# Nanobody substitutions against a phage glutaredoxin-related protein

The target was a glutaredoxin-related protein from unclassified Caudoviricetes.

Target sequence: MFKIYGRNGCSSCVQAKALLESKGIPLEYLSIGKDYDLQKFMSFNPSHKTFPLITRVVEGVEKYVGGLTELKEILK

Starting nanobody, numbered sequentially along the chain: QVQLVESGGGLVQAGGSLRLSCAASGSISIDNIVGWYRQAPGKQRELVAAIVGDNLTYYADSVKGRFTLSRDNAKNTVYLQMNSLKPEDTAVYYCNVELDESYWGQGTQVTVSS

Computed backbone of the complex, before any changes:
């Protein structure tokens, strides 16, 4: 399962969601200010300041993946 | 094209205050995350605080409760109010935004004497 940490008006966030949906991969889409805060976002990688931020949950452990580019690379 | 200019640094006694400004020239959006980083001599650059939107903020544990971010969207400027300053806050402070590439200011020196 993947988590997409996104925002309103983010085309790359929409693309990440669509990519996972097209492959039938379980996902959770989260919106900043509604579902999580900037503290959570920055906790994964202090150098990652673009949307989306993507994580993968395996056996209850959430691991940082990156952004849309890194997601595409994983799913090749 | 984006240029970031930090200002407001200086020499201050421990317990004092400074207000840093990060003025942007060029197109940045309220939806971009603006970060303040600092680098002390011989140390890695570290994230201190960040803001997105009007009031969605992050603070590192070492500055939480002492530093406050705000922004003036009309002036395209983000402010870092630094209170109760300590010698360990001594560093060059940089603002940064990630867009098509990474944009950094030149930095502003903050020196806190005991």
């Amino acid at each position: 399962m993947f988590k997409i940490y996104g925002r309103n008006g983010c085309s790359s966030c929409v693309q990440a969601k669509a990519l996972l949906e097209s492959k039938g991969i379980p996902l959770e889409y989260l919106s900043i200010g509604k579902d999580y805060d900037l503290q959570k976002f920055m906790s994964f990688n202090p150098s990652h300041k673009t949307f989306p931020l993507i994580t993968r949950v395996v056996e209850g452990v959430e691991k940082y993946v990156g952004g849309l580019t890194e997601l595409k690379e994983i799913l090749k | 094209q984006v240029q970031l200019v930090e200002s407001g640094g200086g020499l201050v006694q421990a317990g004092g205050s400074l207000r840093l400004s990060c003025a942007a020239s060029g197109s940045i959006s309220i939806d971009n995350i603006v970060g303040w980083y600092r680098q002390a001599p011989g140390k890695q650059r570290e994230l201190v605080a960040a803001i997105v939107g009007d009031n969605l903020t992050y603070y590192a544990d070492s500055v939480k409760g002492r530093f406050t971010l705000s922004r003036d969207n009309a002036k395209n400027t983000v402010y870092l109010q630094m209170n109760s300053l300590k010698p360990e806050d001594t560093a060059v402070y940089y603002c940064n935004v990630e867009l098509d590439e990474s944009y950094w200011g030149q930095g502003t020196q903050v020196t806190v004497s005991s």

All structures were computed rather than measured, as was every verdict on whether a substitution strengthened, weakened or maintained binding.

## 1. Positions 98 and 102

With lysine in place of Glu98 and glutamate in place of Ser102, both in CDR3, the variant scored below the starting nanobody, which remained the working design. Glu98 had formed a salt bridge with target Lys49, whereas the like-charged Lys98 lay against target Thr50. Glu102 took over the bridge, apparently without fully compensating, and the binder's Leu47 lost contact with target Pro46.

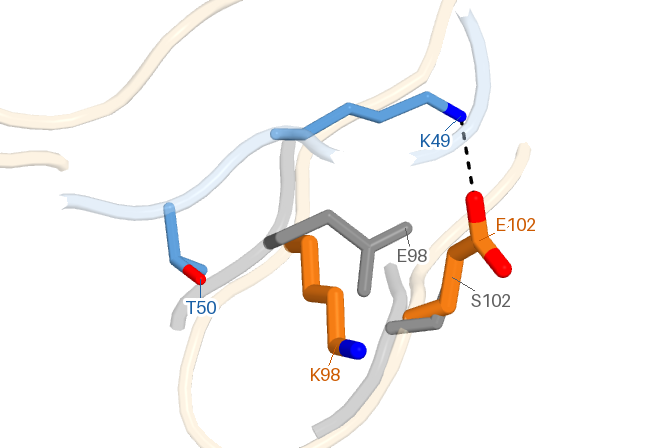
Lysine in place of Glu98 and glutamate in place of Ser102 near target Lys49 and Thr50, with old side chains gray, new ones orange and target residues blue. Throughout, dashed lines are the polar contacts of just the one model drawn; the text counts only contacts that most of the models share.

## 2. Positions 35 and 98

Glutamate in place of Gly35 in CDR1, with glutamine in place of Glu98, was predicted to be very harmful and was discarded. The variant could not be placed reliably on the target. Glutamine lacked the charge to pair with target Lys49, while glutamate may have crowded a spot where glycine only grazed that lysine.

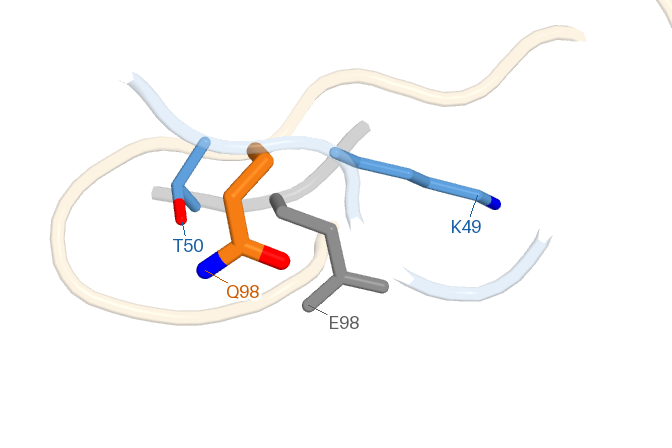
Glutamine in place of Glu98 near target Lys49 and Thr50.

## 3. Positions 31 and 50

Histidine in place of Asp31 in CDR1 and tryptophan in place of Ala50 in CDR2 scored far below the working design. No dependable complex emerged. Asp31 had rested against target Arg7, a natural partner for an acid. Ala50 had just brushed target Leu38, and tryptophan may have been too bulky there.

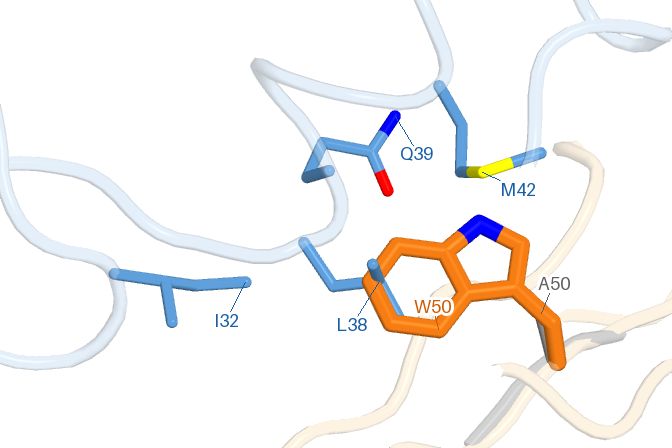
Tryptophan in place of Ala50, overlaid on the earlier pose, with target Ile32, Leu38, Gln39 and Met42.

## 4. Positions 96 and 98

A CDR3 variant with aspartate in place of Asn96 and leucine in place of Glu98 was predicted to bind much worse. Both original residues had engaged target Lys49, through a hydrogen bond and a salt bridge respectively. With the pose now uncertain, an acid at 96 seemed no replacement for one at 98.

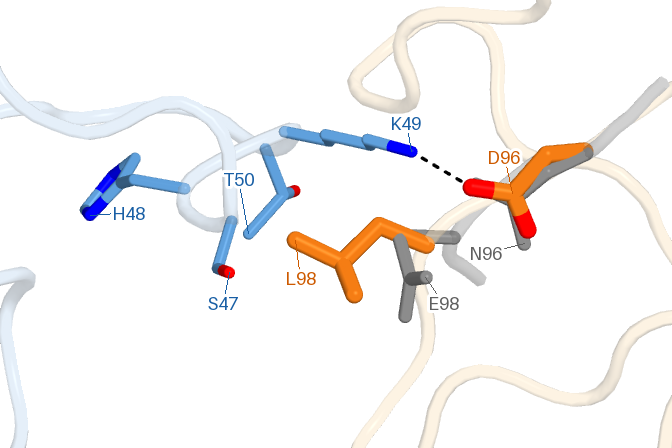
Aspartate in place of Asn96 and leucine in place of Glu98 near target Ser47, His48, Lys49 and Thr50.

## 5. Positions 59 and 96

Asparagine in place of Tyr59 in CDR2, together with histidine in place of Asn96, was predicted to be harmful. Tyr59 had made only marginal contact with target Gln39. Histidine may have been unable to reproduce the hydrogen bond from Asn96 to target Lys49, but the modelled complex was too doubtful to tell.

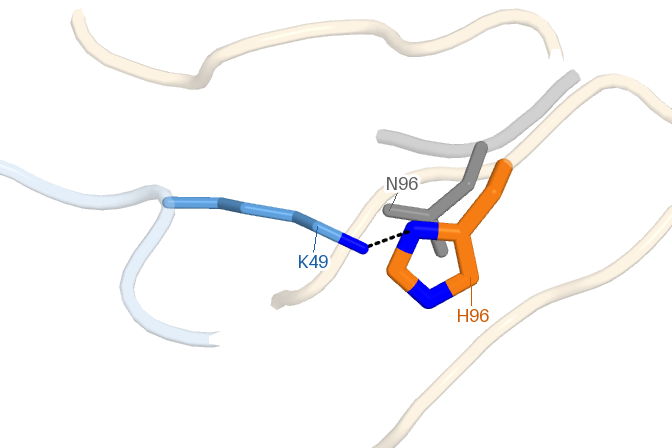
Histidine in place of Asn96 beside target Lys49.

## 6. Positions 30 and 33

Serine in place of Ile30 and alanine in place of Ile33, both in CDR1, scored far below the working design. No trustworthy pose was found. Ile30 had no consistent target contact, but Ile33 had nestled among target Leu38, Phe41, Lys49 and Phe51. Alanine probably left this largely hydrophobic patch unfilled.

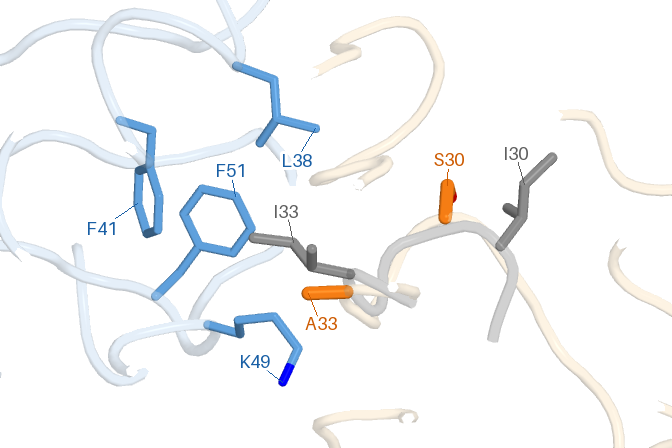
Serine in place of Ile30 and alanine in place of Ile33, overlaid on the earlier pose, with target Leu38, Phe41, Lys49 and Phe51.

## 7. Positions 33 and 55

With aspartate in place of Ile33 and valine in place of Asn55 in CDR2, the nanobody was predicted to bind much worse. Its placement was again unreliable. Asn55 had made no lasting target contact, so suspicion fell on position 33. Burying a charge among the target's leucine and phenylalanine side chains would be costly, even with target Lys49 nearby.

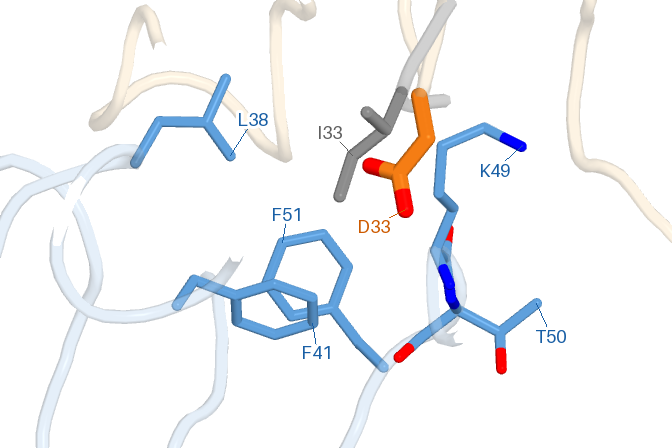
Aspartate in place of Ile33, overlaid on the earlier pose, with target Leu38, Phe41, Lys49 and Phe51.

## 8. Positions 51 and 58

Threonine in place of Ile51 and lysine in place of Tyr58, both in CDR2, were predicted to be very harmful. Ile51 had only skimmed target Leu38, while Tyr58 had covered the helical target residues Leu38, Gln39 and Met42. A charged side chain may have suited that mostly nonpolar surface poorly, though no reliable pose was available to show it.

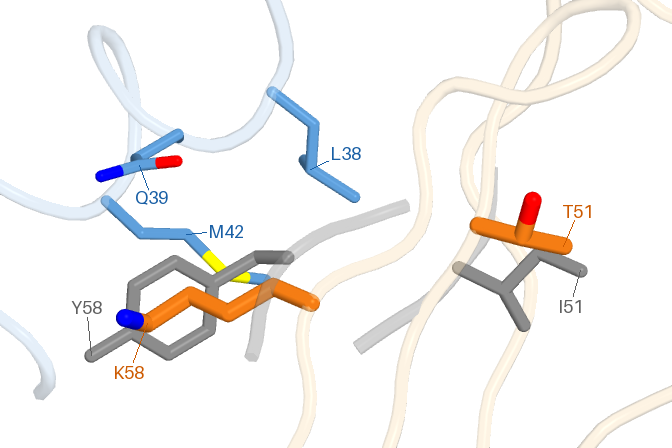
Threonine in place of Ile51 and lysine in place of Tyr58 near target Leu38, Gln39 and Met42.

## 9. Positions 51 and 58

The variant with leucine in place of both Ile51 and Tyr58 scored far below the working design, which was still the starting nanobody. It too lacked a credible pose. Keeping both positions hydrophobic was not enough, so shape may have mattered, either against target Leu38, Gln39 and Met42 or within the nanobody's own fold.

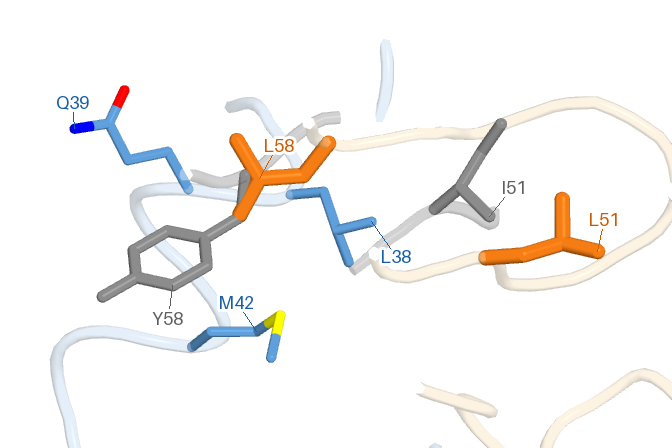
Leucine in place of Ile51 and Tyr58 near target Leu38, Gln39 and Met42.

## 10. Positions 58 and 59

With alanine in place of Tyr58 and phenylalanine in place of Tyr59, the variant was predicted to bind much better and became the working design. Despite its size, Ala58 still touched target Leu38, Gln39 and Met42. The Phe59 backbone gained a hydrogen bond to target Gln39, and the binder's Ala50 now reached target Met42. A smaller residue at 58 plausibly let CDR2 settle closer to the helix, although neither substitution was tested alone.

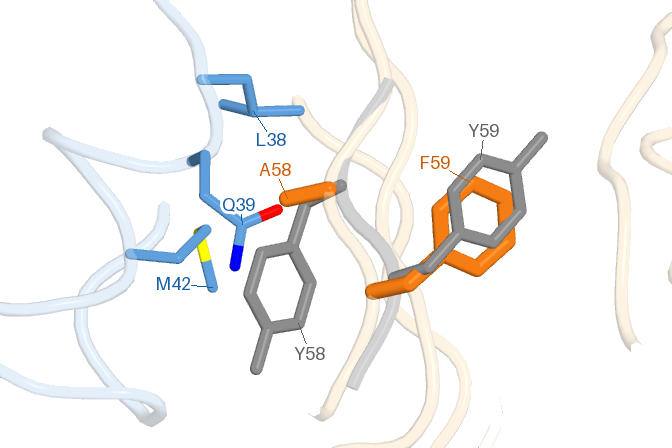
Alanine in place of Tyr58 and phenylalanine in place of Tyr59 near target Leu38, Gln39 and Met42.

## 11. Positions 31 and 58

Alanine in place of Asp31 and methionine in place of Ala58 scored below the working design and were not kept. Ala31 still touched target Arg7 but could not form the salt bridge that Asp31 had by then acquired. Met58 met the same residues as alanine, yet the Phe59 hydrogen bond and the contact between Ala50 and target Met42 vanished. Added bulk may have pushed CDR2 back out.

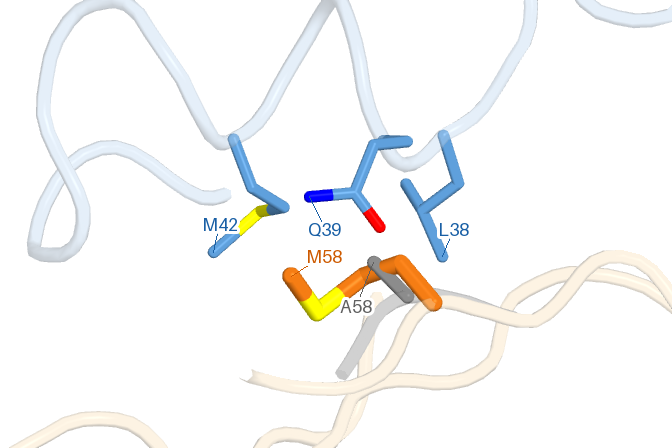
Methionine in place of Ala58 near target Leu38, Gln39 and Met42.

## 12. Positions 59 and 96

Histidine in place of Phe59, with aspartate in place of Asn96, was predicted to be very harmful. His59 kept the backbone hydrogen bond to target Gln39. Asp96 swapped asparagine's hydrogen bond for a salt bridge with target Lys49, but Glu98 lost its own bridge, suggesting that the acids competed. Ala58 also left target Met42. New contacts, from Ile33 to target Met42 and Glu98 to target Thr50, did not compensate.

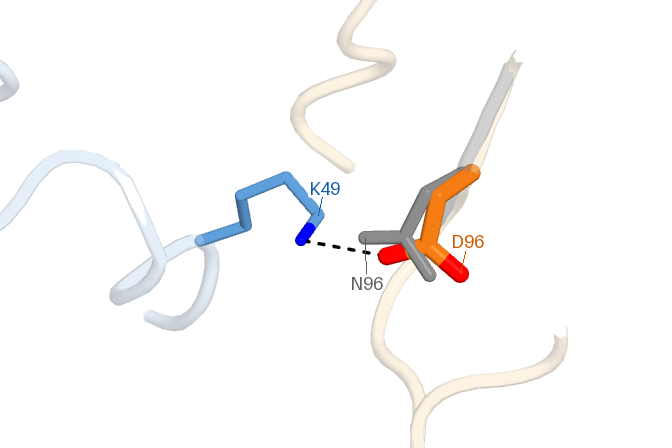
Aspartate in place of Asn96 beside target Lys49.

## 13. Positions 50 and 98

Given leucine in place of Ala50 and aspartate in place of Glu98, the nanobody was predicted to bind much worse. Leu50 touched target Leu38 and Lys49 as well as Met42, and Asp98 preserved the salt bridge with target Lys49. The contacts did not explain the decline, though crowding at 50 or the shorter acid's reach might have contributed.

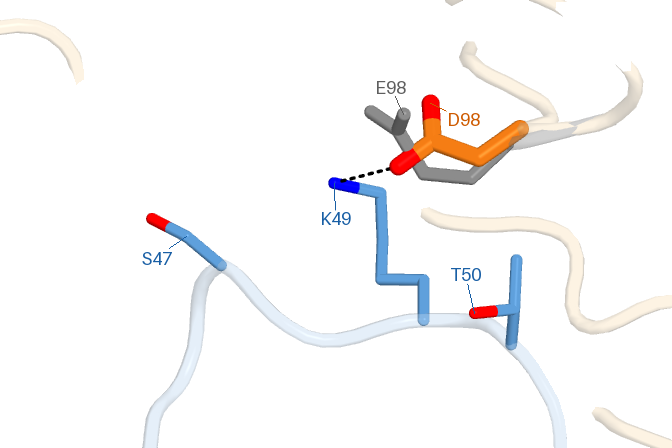
Aspartate in place of Glu98 near target Ser47, Lys49 and Thr50.

## 14. Positions 59 and 98

Tyrosine in place of Phe59 and lysine in place of Glu98 scored far below the working design. Tyr59 retained the backbone hydrogen bond to target Gln39, so that bond did not require phenylalanine, although Ala58 lost touch with target Met42. Lys98 again lay against target Thr50. This time no new acid took over the salt bridge with target Lys49, a likely source of the decline.

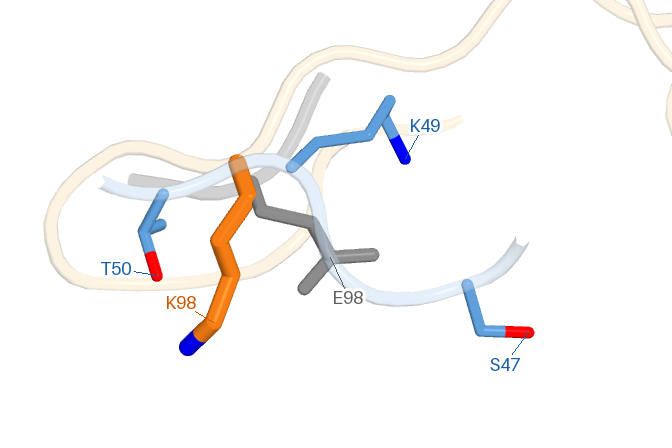
Lysine in place of Glu98 near target Ser47, Lys49 and Thr50.

## 15. Positions 35 and 96

Tryptophan in place of Gly35, combined with glycine in place of Asn96, was predicted to be very harmful. Trp35 pressed against target Met42 and Lys49 and hydrogen-bonded to the lysine's backbone, while Gly96 gave up asparagine's contacts with it. Glu98 picked up target Thr50, but Ile33 lost target Lys49, and the framework residues Tyr37 and Leu47 both lost target Pro46. The large ring seemed to gain its contacts at its neighbors' expense.

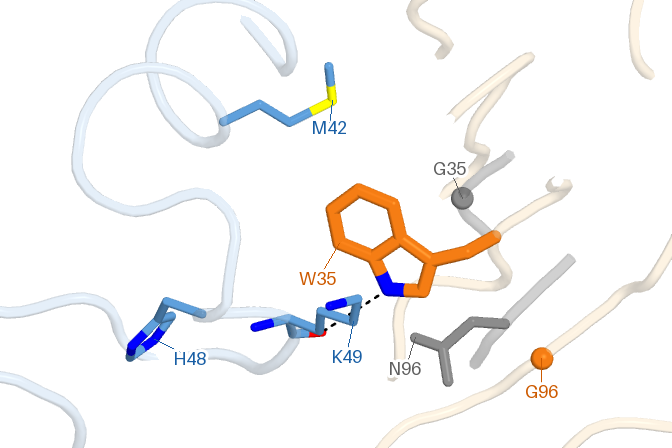
Tryptophan in place of Gly35 and glycine in place of Asn96 near target Met42, His48 and Lys49.

## 16. Positions 52 and 57

Tyrosine in place of Val52 and phenylalanine in place of Thr57, both in CDR2, were predicted to be helpful, and this variant became the working design. Valine had reached only target Leu38, whereas the broad tyrosine ring also met target Arg7, Ile32 and Phe51. Phe57, like threonine, hardly grazed target Leu38 and Gln39. Fuller packing at 52 was the likelier cause, though the substitutions were not separated.

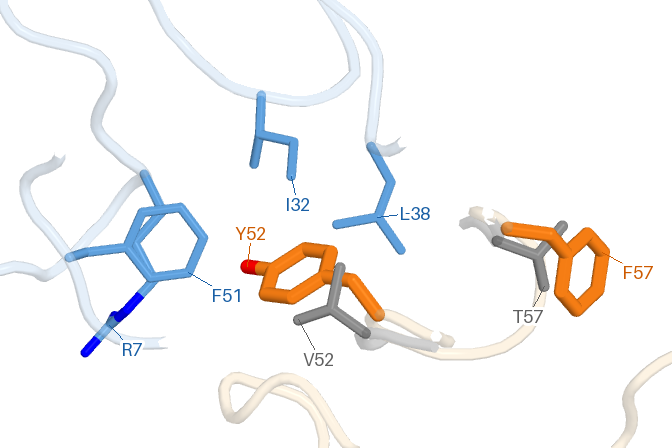
Tyrosine in place of Val52 and phenylalanine in place of Thr57 near target Arg7, Ile32, Leu38 and Phe51.

## 17. Positions 52 and 59

With valine in place of Tyr52 and tyrosine in place of Phe59, the variant scored below the working design and was set aside. Position 52 again touched only target Leu38, though Leu56 regained a contact with target Gly33. Tyr59 kept its backbone hydrogen bond, so the result supported a role for the ring at 52 without isolating it.

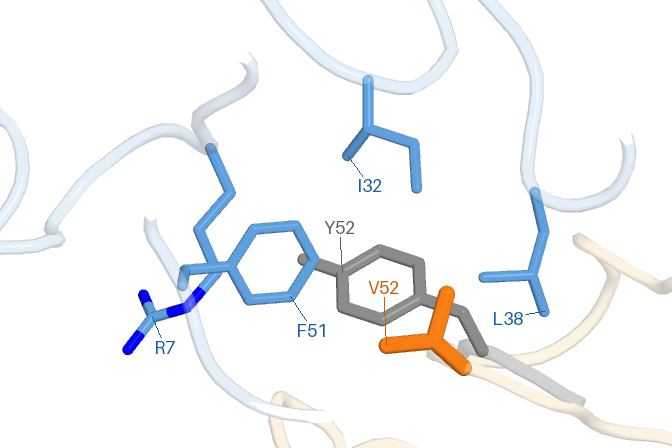
Valine in place of Tyr52 near target Arg7, Ile32, Leu38 and Phe51.

## 18. Positions 51 and 98

A variant carrying threonine in place of Ile51 and isoleucine in place of Glu98 was predicted to bind much worse. It could not be positioned with any certainty. Isoleucine offered no charge for target Lys49. Ile51 had scarcely met the target, so any cost of threonine may have arisen within the nanobody.

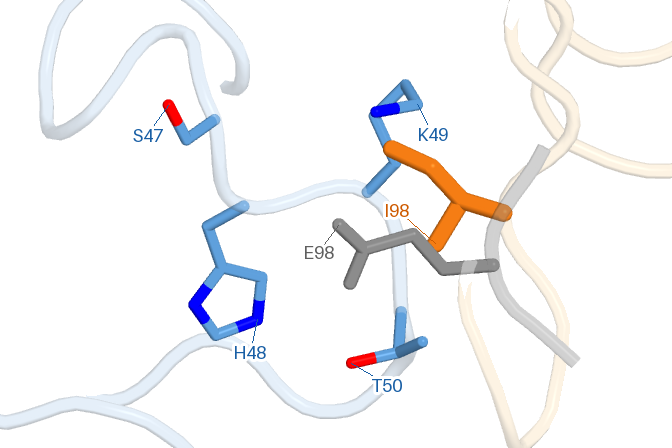
Isoleucine in place of Glu98, overlaid on the earlier pose, with target Ser47, His48, Lys49 and Thr50.

## 19. Positions 34 and 98

Leucine in place of Val34 in CDR1 and tyrosine in place of Glu98 scored below the working design. Position 34 only brushed target Lys49, before and after. Tyr98 leaned on target Thr50, which apparently did not make up for the lost salt bridge with target Lys49.

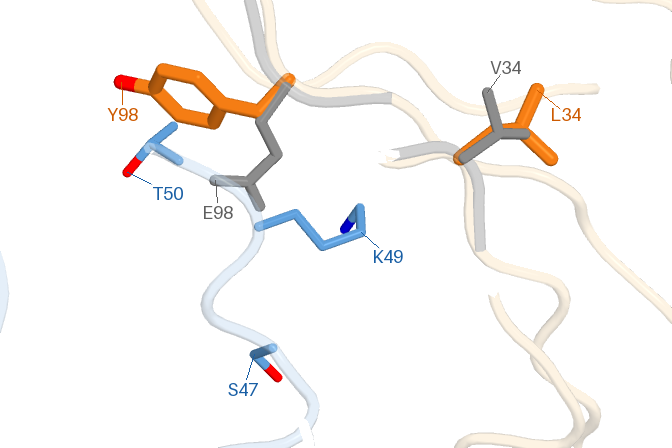
Leucine in place of Val34 and tyrosine in place of Glu98 near target Ser47, Lys49 and Thr50.

## What the predictions favored

The best design was variant 16, carrying Tyr52, Phe57, Ala58 and Phe59. It had a confidently modelled interface and was predicted to bind much better than the starting nanobody.

Final sequence: QVQLVESGGGLVQAGGSLRLSCAASGSISIDNIVGWYRQAPGKQRELVAAIYGDNLFAFADSVKGRFTLSRDNAKNTVYLQMNSLKPEDTAVYYCNVELDESYWGQGTQVTVSS

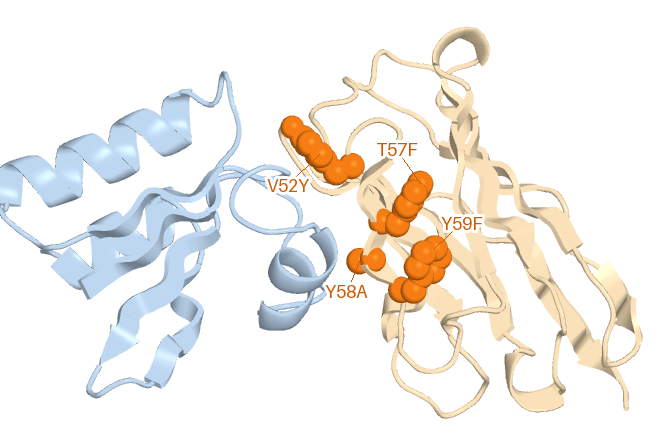
The whole final complex, with the target pale blue, the binder pale orange and side chains that differ from the start as orange spheres.

Because substitutions always came in pairs, preferences at single positions remained inferences. On the hydrophobic patch around target Leu38 and Phe51, the predictions favored isoleucine at binder position 33 and an aromatic ring at 52. Against the helix bearing target Gln39 and Met42, they favored small residues at 50 and 58, with the backbone of Phe59 close enough to hydrogen-bond.

Target Lys49 was best served by glutamate at 98, with hydrogen bonds from Asn96 and Tyr37, while target Arg7 paired with Asp31. The framework residues Tyr37 and Leu47 held target Pro46.

The predictions argued against replacing Glu98, adding a second acid at 96, shrinking or charging position 33, altering Ile51, or enlarging Gly35, Ala50 or Ala58. Extra contacts appeared to help only where the surrounding interactions stayed largely intact.